# Designing a minibinder for a polymerase beta domain protein

The target is the polymerase beta domain protein region protein from the Microgenomates group.

Target sequence: MQTTDAILSTIRAHSSQLQACGVSRIGVFGSASRGDMSPTSDVDVLIDFQEGKKTYKNFISTTHTLEQALQLPVDAVTAGSISPYIKPYIEKDIRYVQI

Starting binder sequence: QYHFYEKLKSPAAGIRLARQLIDIFEDQGMEEAVALLREVLDRLRREGEAGLRLFRRIVRVFDELAEAGEEEDVSAEMLRILREEQRRQ

Predicted starting complex, target first:
């Protein structure tokens, strides 16, 4: 099981690839950020895109890149897709990697 | 090639992806695509597996358009699919 720091380091190590997908920042939240993942857990990520780069193709490419890099299923969201009801819980846990 | 339609195994997964696509297309100013996706989201919530089958068809076409560099056509293709589904009733 990867630690939170290992997950963040892996994402950072792929920053060139993520930048090519139009990514400006990745946030890891949920069980991965708290260090309490189960073997069946997905990695929850928030994707921030560069201006003008939030597209369907870039969202697919980013999610695929993250799954290949981490060798784990990824649940990816953007800020605008997050319910206001759960946003405070995400903001409490989230840990960012600048791309 | 990576394909989102292969990850759509439940109505819940479909609802999550539909809400994500609405945010993406809103940011691009694609108001017709957003309106059509809100209709699909309603079907996912009300019709379960039937809504999921419809959404999987739509996402497969989105993947094909993205691969071909023709993402501007998503609204037209989505409308075509929705009209076909209405006629099958």

Every structure and every shift in binding described here is a computed prediction, not a measurement.

## The binder's opening loop and first helix

Does changing binder Phe4 to Tyr make the starting design a tighter or a looser binder?

Prediction: Tighter. The ring, in the opening loop, still lies against target Phe59, Ile60 and Thr63 but leaves Tyr56. Its hydroxyl finds no target partner, so the gain may be indirect: binder Lys7 and Gln28 now hydrogen-bond to the target backbone at Val74 and Lys54, respectively. This mutant becomes the running best.

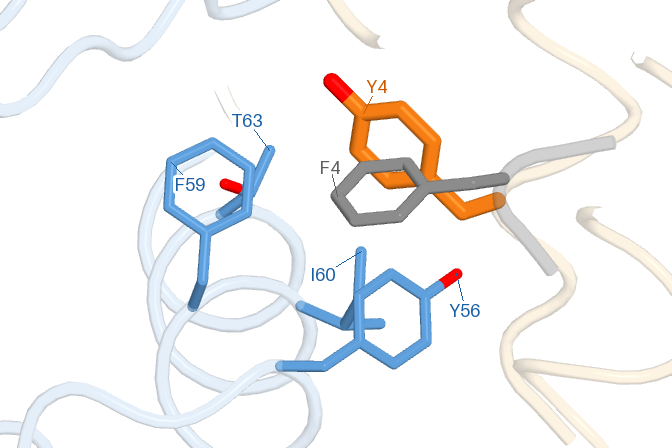
Binder Phe4 (gray) to Tyr (orange), with target Tyr56, Phe59, Ile60 and Thr63 in blue. Throughout, dashed lines are the polar contacts of just the one model drawn; some don't hold up in repeat predictions, and the text doesn't count them.

After Gln20 to Arg, in the first helix, does the binder hold the target more or less avidly?

Prediction: Apparently neither. Gln hydrogen-bonds to target Thr78 and Ser81. Arg trades these bonds for a salt bridge with target Asp75 and a bond to the Ala76 backbone, seemingly an even exchange. Gln stays.

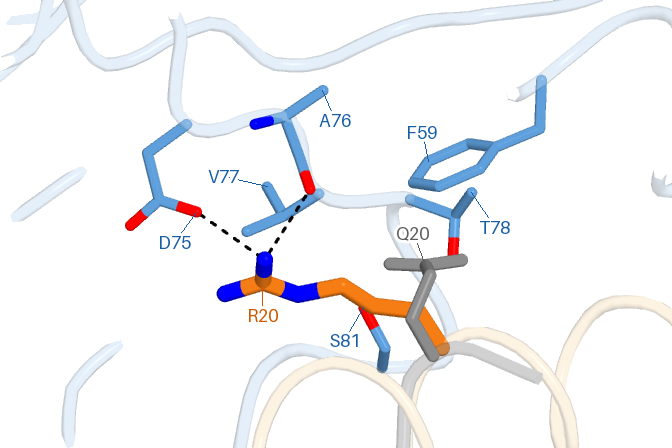
Gln20 to Arg, with target Phe59, Asp75, Ala76, Thr78 and Ser81.

What does changing binder Gln20 to Asn mean for binding?

Prediction: Enhanced binding. The shorter amide gives up the side chain of target Thr78, keeps its bonds to the Thr78 backbone and Ser81, and also bonds to the Ala76 backbone. It may fit the edge of this strand better. Binder Arg19 also gains contact with target Ser81. Asn20 joins Tyr4 in the running best.

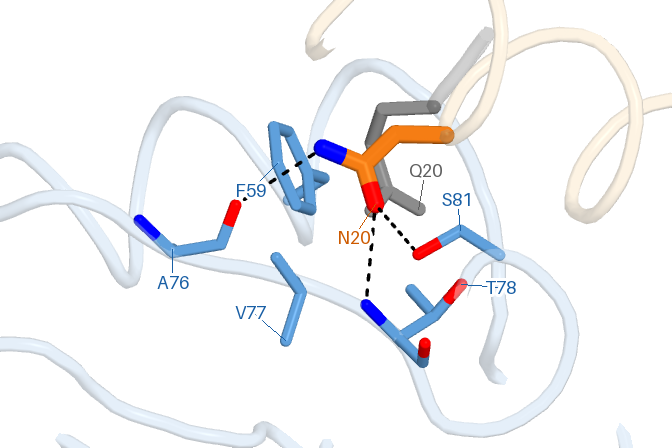
Gln20 to Asn, with target Phe59, Ala76, Val77, Thr78 and Ser81.

## Behind the interface and at its rim

Is binder Leu44 to Ile affinity-enhancing, affinity-reducing or neutral?

Prediction: Neutral. Neither side chain makes lasting contact with the target from this spot in the second helix. Leu stays.

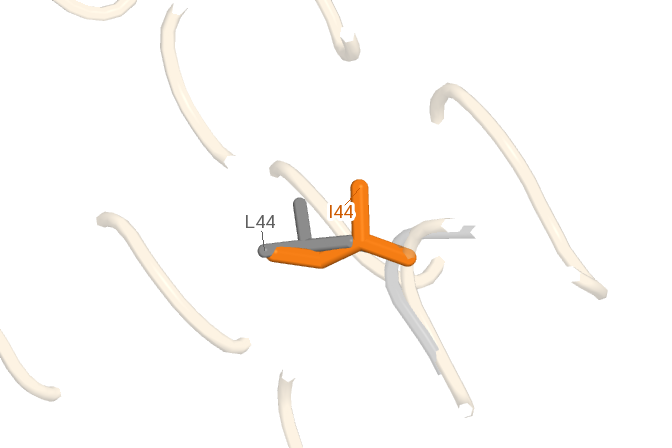
Leu44 to Ile, with no target residue near enough to show.

Is Val74 to Ile, in the binder's fourth helix, a favourable change for binding?

Prediction: Neither favourable nor harmful. This position also stays out of steady contact. Binder Gln28 loses its bond to the target Lys54 backbone at no evident cost. Val stays.

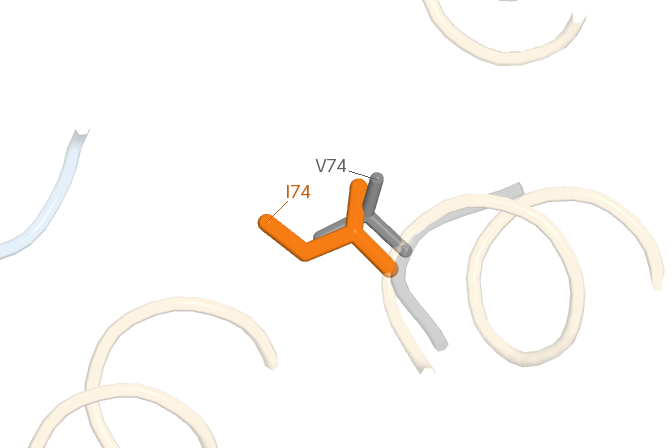
Binder Val74 to Ile, with no target residue near enough to show.

Would changing binder Arg19 to Phe make binding weaker or stronger?

Prediction: Probably neither. Arg rests against target Ser81 and bonds to its backbone, whereas Phe only grazes it. Binder Asp23 picks up contact with that serine, perhaps compensating. Arg stays.

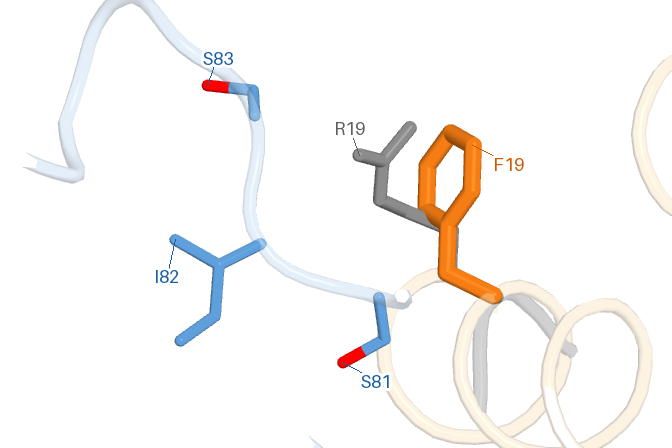
Arg19 to Phe, with target Ser81, Ile82 and Ser83.

## Along the target helix from Tyr56 to Glu67

Relative to the running best, is the Lys7 to Arg mutant a tighter or a looser binder?

Prediction: Neither. From the binder's opening loop, Arg reproduces Lys's salt bridge with target Glu67 and its hydrogen bond to the target Val74 backbone. Lys stays.

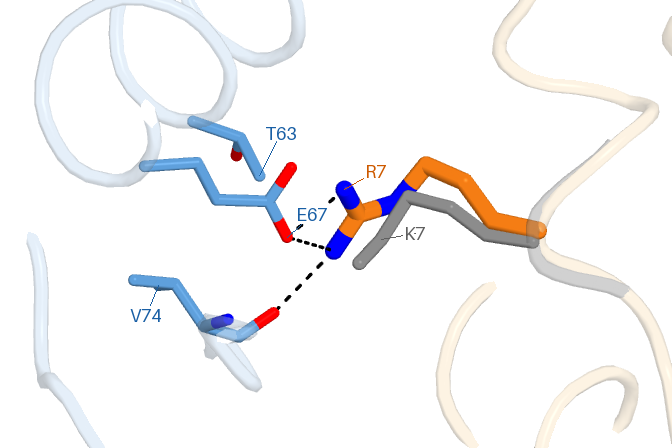
Lys7 to Arg, with target Thr63, Glu67 and Val74.

After Leu21 to Ile, in the first helix, does the binder hold on more or less avidly?

Prediction: Binding looks unchanged. Either hydrocarbon side chain sits against the ring of target Tyr56, suggesting that the exact branching matters little. Leu stays.

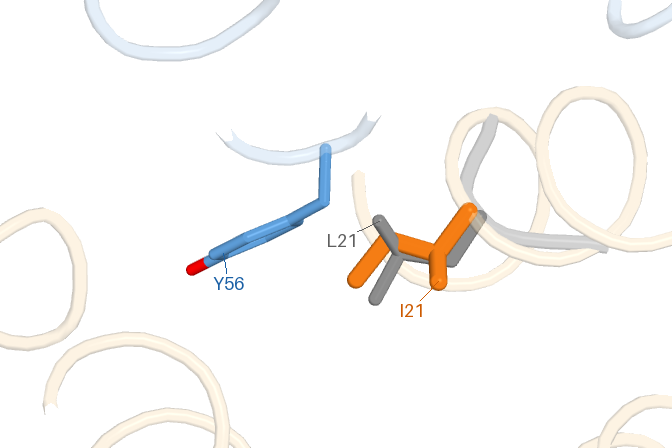
Leu21 to Ile, with target Tyr56.

What is the consequence for binding of Leu17 to Met, in the same binder helix?

Prediction: Enhanced binding. Leu only brushes target Phe59, while Met settles against Phe59 and Tyr56. Its longer, flexible side chain probably reaches aromatic surface that branched Leu cannot. Met17 is carried into the running best.

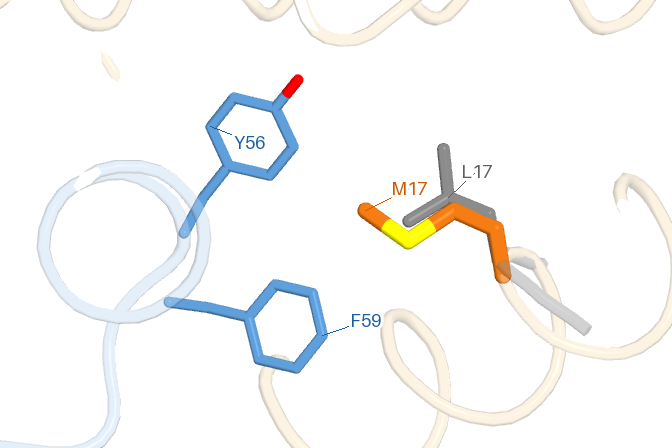
Leu17 to Met, with target Tyr56 and Phe59.

Does binder Lys7 to Met count as affinity-enhancing, affinity-reducing or neutral?

Prediction: Affinity-reducing. Lys lies along target Thr63, pairs with Glu67 and bonds to the target Val74 backbone. Met, similar in shape but uncharged, merely skims Glu67, suggesting that the charged tip is what counts. Lys stays.

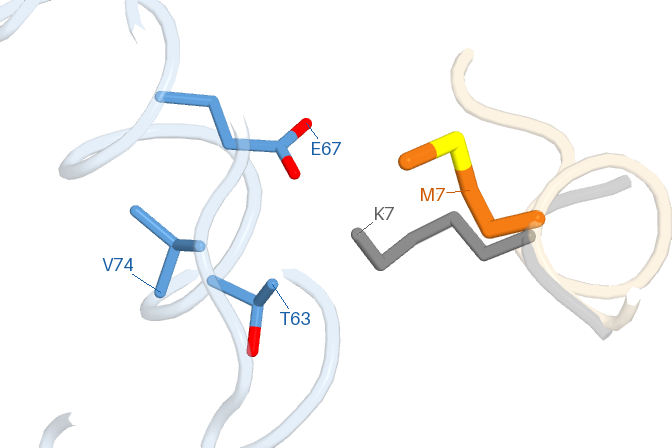
Lys7 to Met, with target Thr63, Glu67 and Val74.

## Across the target's strand edge and helix face

Is binder Asn20 to Asp a favourable change for binding?

Prediction: No, unfavourable. Asp keeps the bonds to target Thr78 and Ser81 but loses the bond to the Ala76 backbone, probably because a carboxylate has no hydrogen to donate. Binder Met17 also slips off target Tyr56 and Phe59. Asn stays.

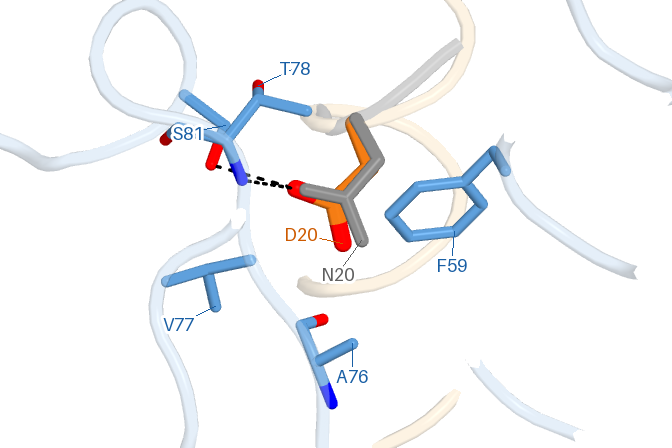
Asn20 to Asp, with target Phe59, Ala76, Val77, Thr78 and Ser81.

Would changing binder Leu21 to Lys give weaker or stronger binding than the running best?

Prediction: Much weaker, most likely. Lys still lies against target Tyr56 and even hydrogen-bonds to it, but binder Met17 loses target Tyr56 and Phe59, and binder Tyr4 loses target Thr63. Placing a charge in this nonpolar patch plausibly costs far more than the bond repays. Leu stays.

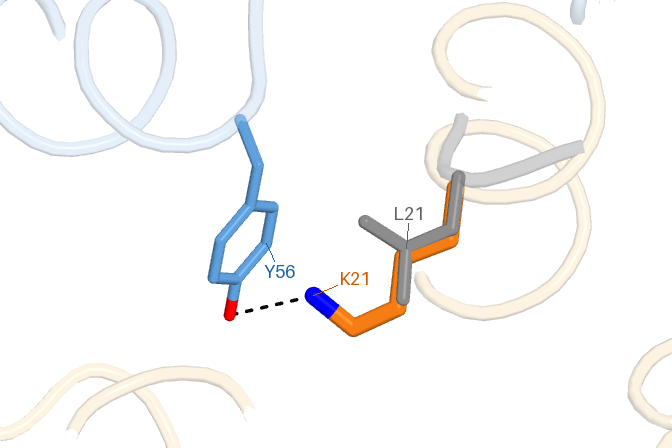
Leu21 to Lys, with target Tyr56.

Does Lys7 to Tyr make the running best a tighter or a looser binder?

Prediction: Looser. Tyr touches and hydrogen-bonds to target Glu67, but the salt bridge and the bond to the target Val74 backbone are gone. A neutral hydroxyl seems a poor substitute for a positive charge. Lys stays.

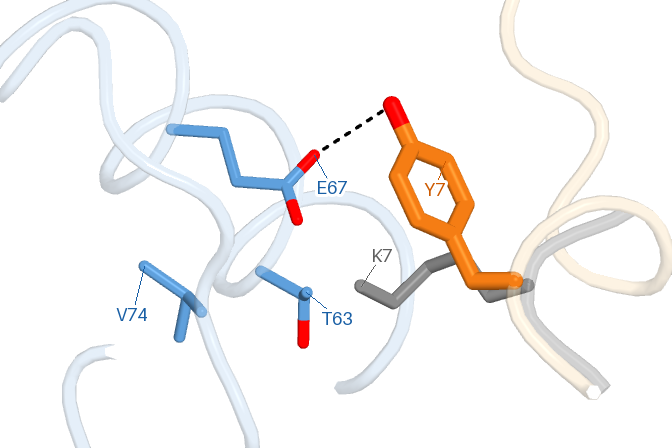
Lys7 to Tyr, with target Thr63, Glu67 and Val74.

After Asn20 to Tyr, does the binder grip the target more or less avidly?

Prediction: Far less avidly, it seems. The ring rests on target Phe59 and Ser81, but Asn's hydrogen bonds to Ala76, Thr78 and Ser81 all vanish. Lost bonding probably matters more than size alone, since the large Arg bonds to this strand and performs like Gln. Asn stays.

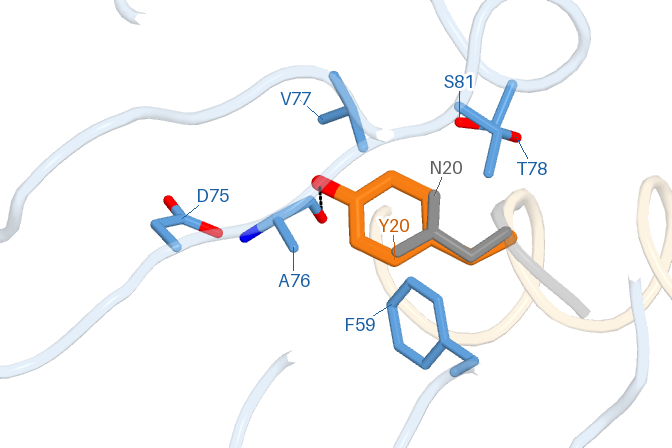
Asn20 to Tyr, with target Phe59, Ala76, Val77, Thr78 and Ser81.

How does Ala66 to Phe, in the binder's third helix, affect binding?

Prediction: Binding is essentially unaltered. Ala touches target Tyr56 and Lys57, while Phe touches only Tyr56, and binder Glu71 loses its bond to the target Lys57 backbone. The contacts do not explain why these losses are tolerated. Ala stays.

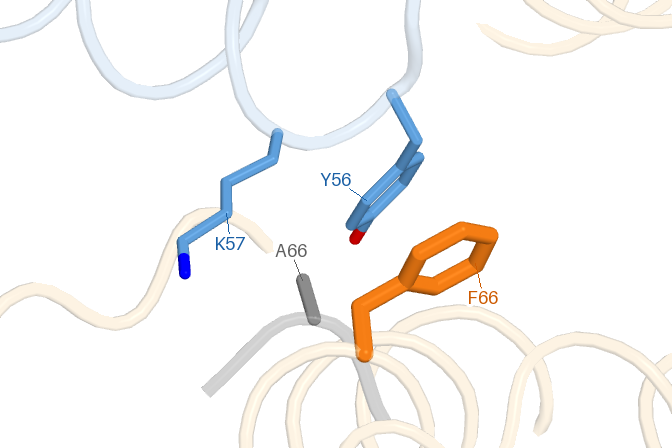
Ala66 to Phe, with target Tyr56 and Lys57.

With Met17 now in the binder, is Lys7 to Arg affinity-enhancing, affinity-reducing or neutral?

Prediction: Neutral again. Arg lacks Lys's contact with target Thr63 but preserves the Glu67 salt bridge and the bond to the target Val74 backbone, which appear to matter more. Lys stays.

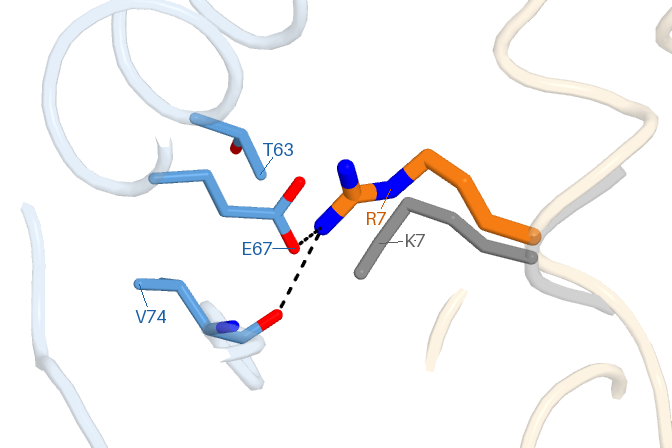
Lys7 to Arg, with target Thr63, Glu67 and Val74.

## The whole interface

The overall best design combines Phe4 to Tyr, Leu17 to Met and Gln20 to Asn. It is predicted to bind far better than the starting design, and its interface is modelled with confidence.

Final binder sequence: QYHYYEKLKSPAAGIRMARNLIDIFEDQGMEEAVALLREVLDRLRREGEAGLRLFRRIVRVFDELAEAGEEEDVSAEMLRILREEQRRQ

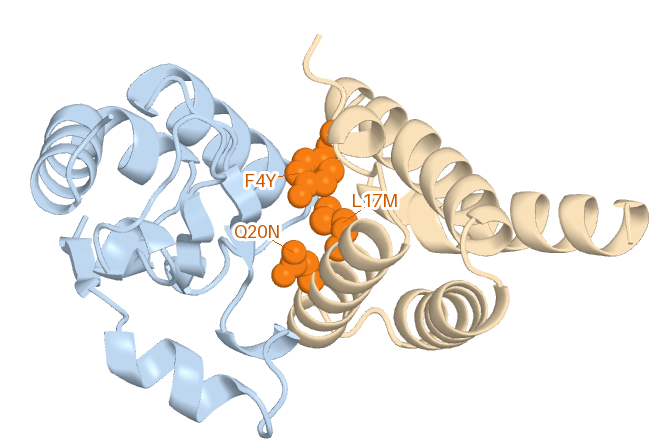
The final complex, with the target pale blue, the binder pale orange, and binder Tyr4, Met17 and Asn20 as orange spheres.

The predictions favour uncharged side chains over the target's helix face at Tyr56, Phe59 and Ile60: Tyr at binder position 4, flexible Met at 17, and Leu or Ile at 21. Beside this patch, they favour a short amide, Asn, at binder position 20 to bond with the backbone of target Ala76 and Thr78. Position 7 does best with Lys or Arg, bridging target Glu67 and the target Val74 backbone. Salt bridges from binder Arg16 and Asp23 to target Asp75 and Lys54, respectively, also appear in the model, though their importance is untested.

The changes tried at binder positions 19, 44, 66 and 74 offer no predicted gain. The predictions argue against removing the positive charge at 7 or placing Asp at 20, and most strongly against Tyr at 20 or Lys at 21.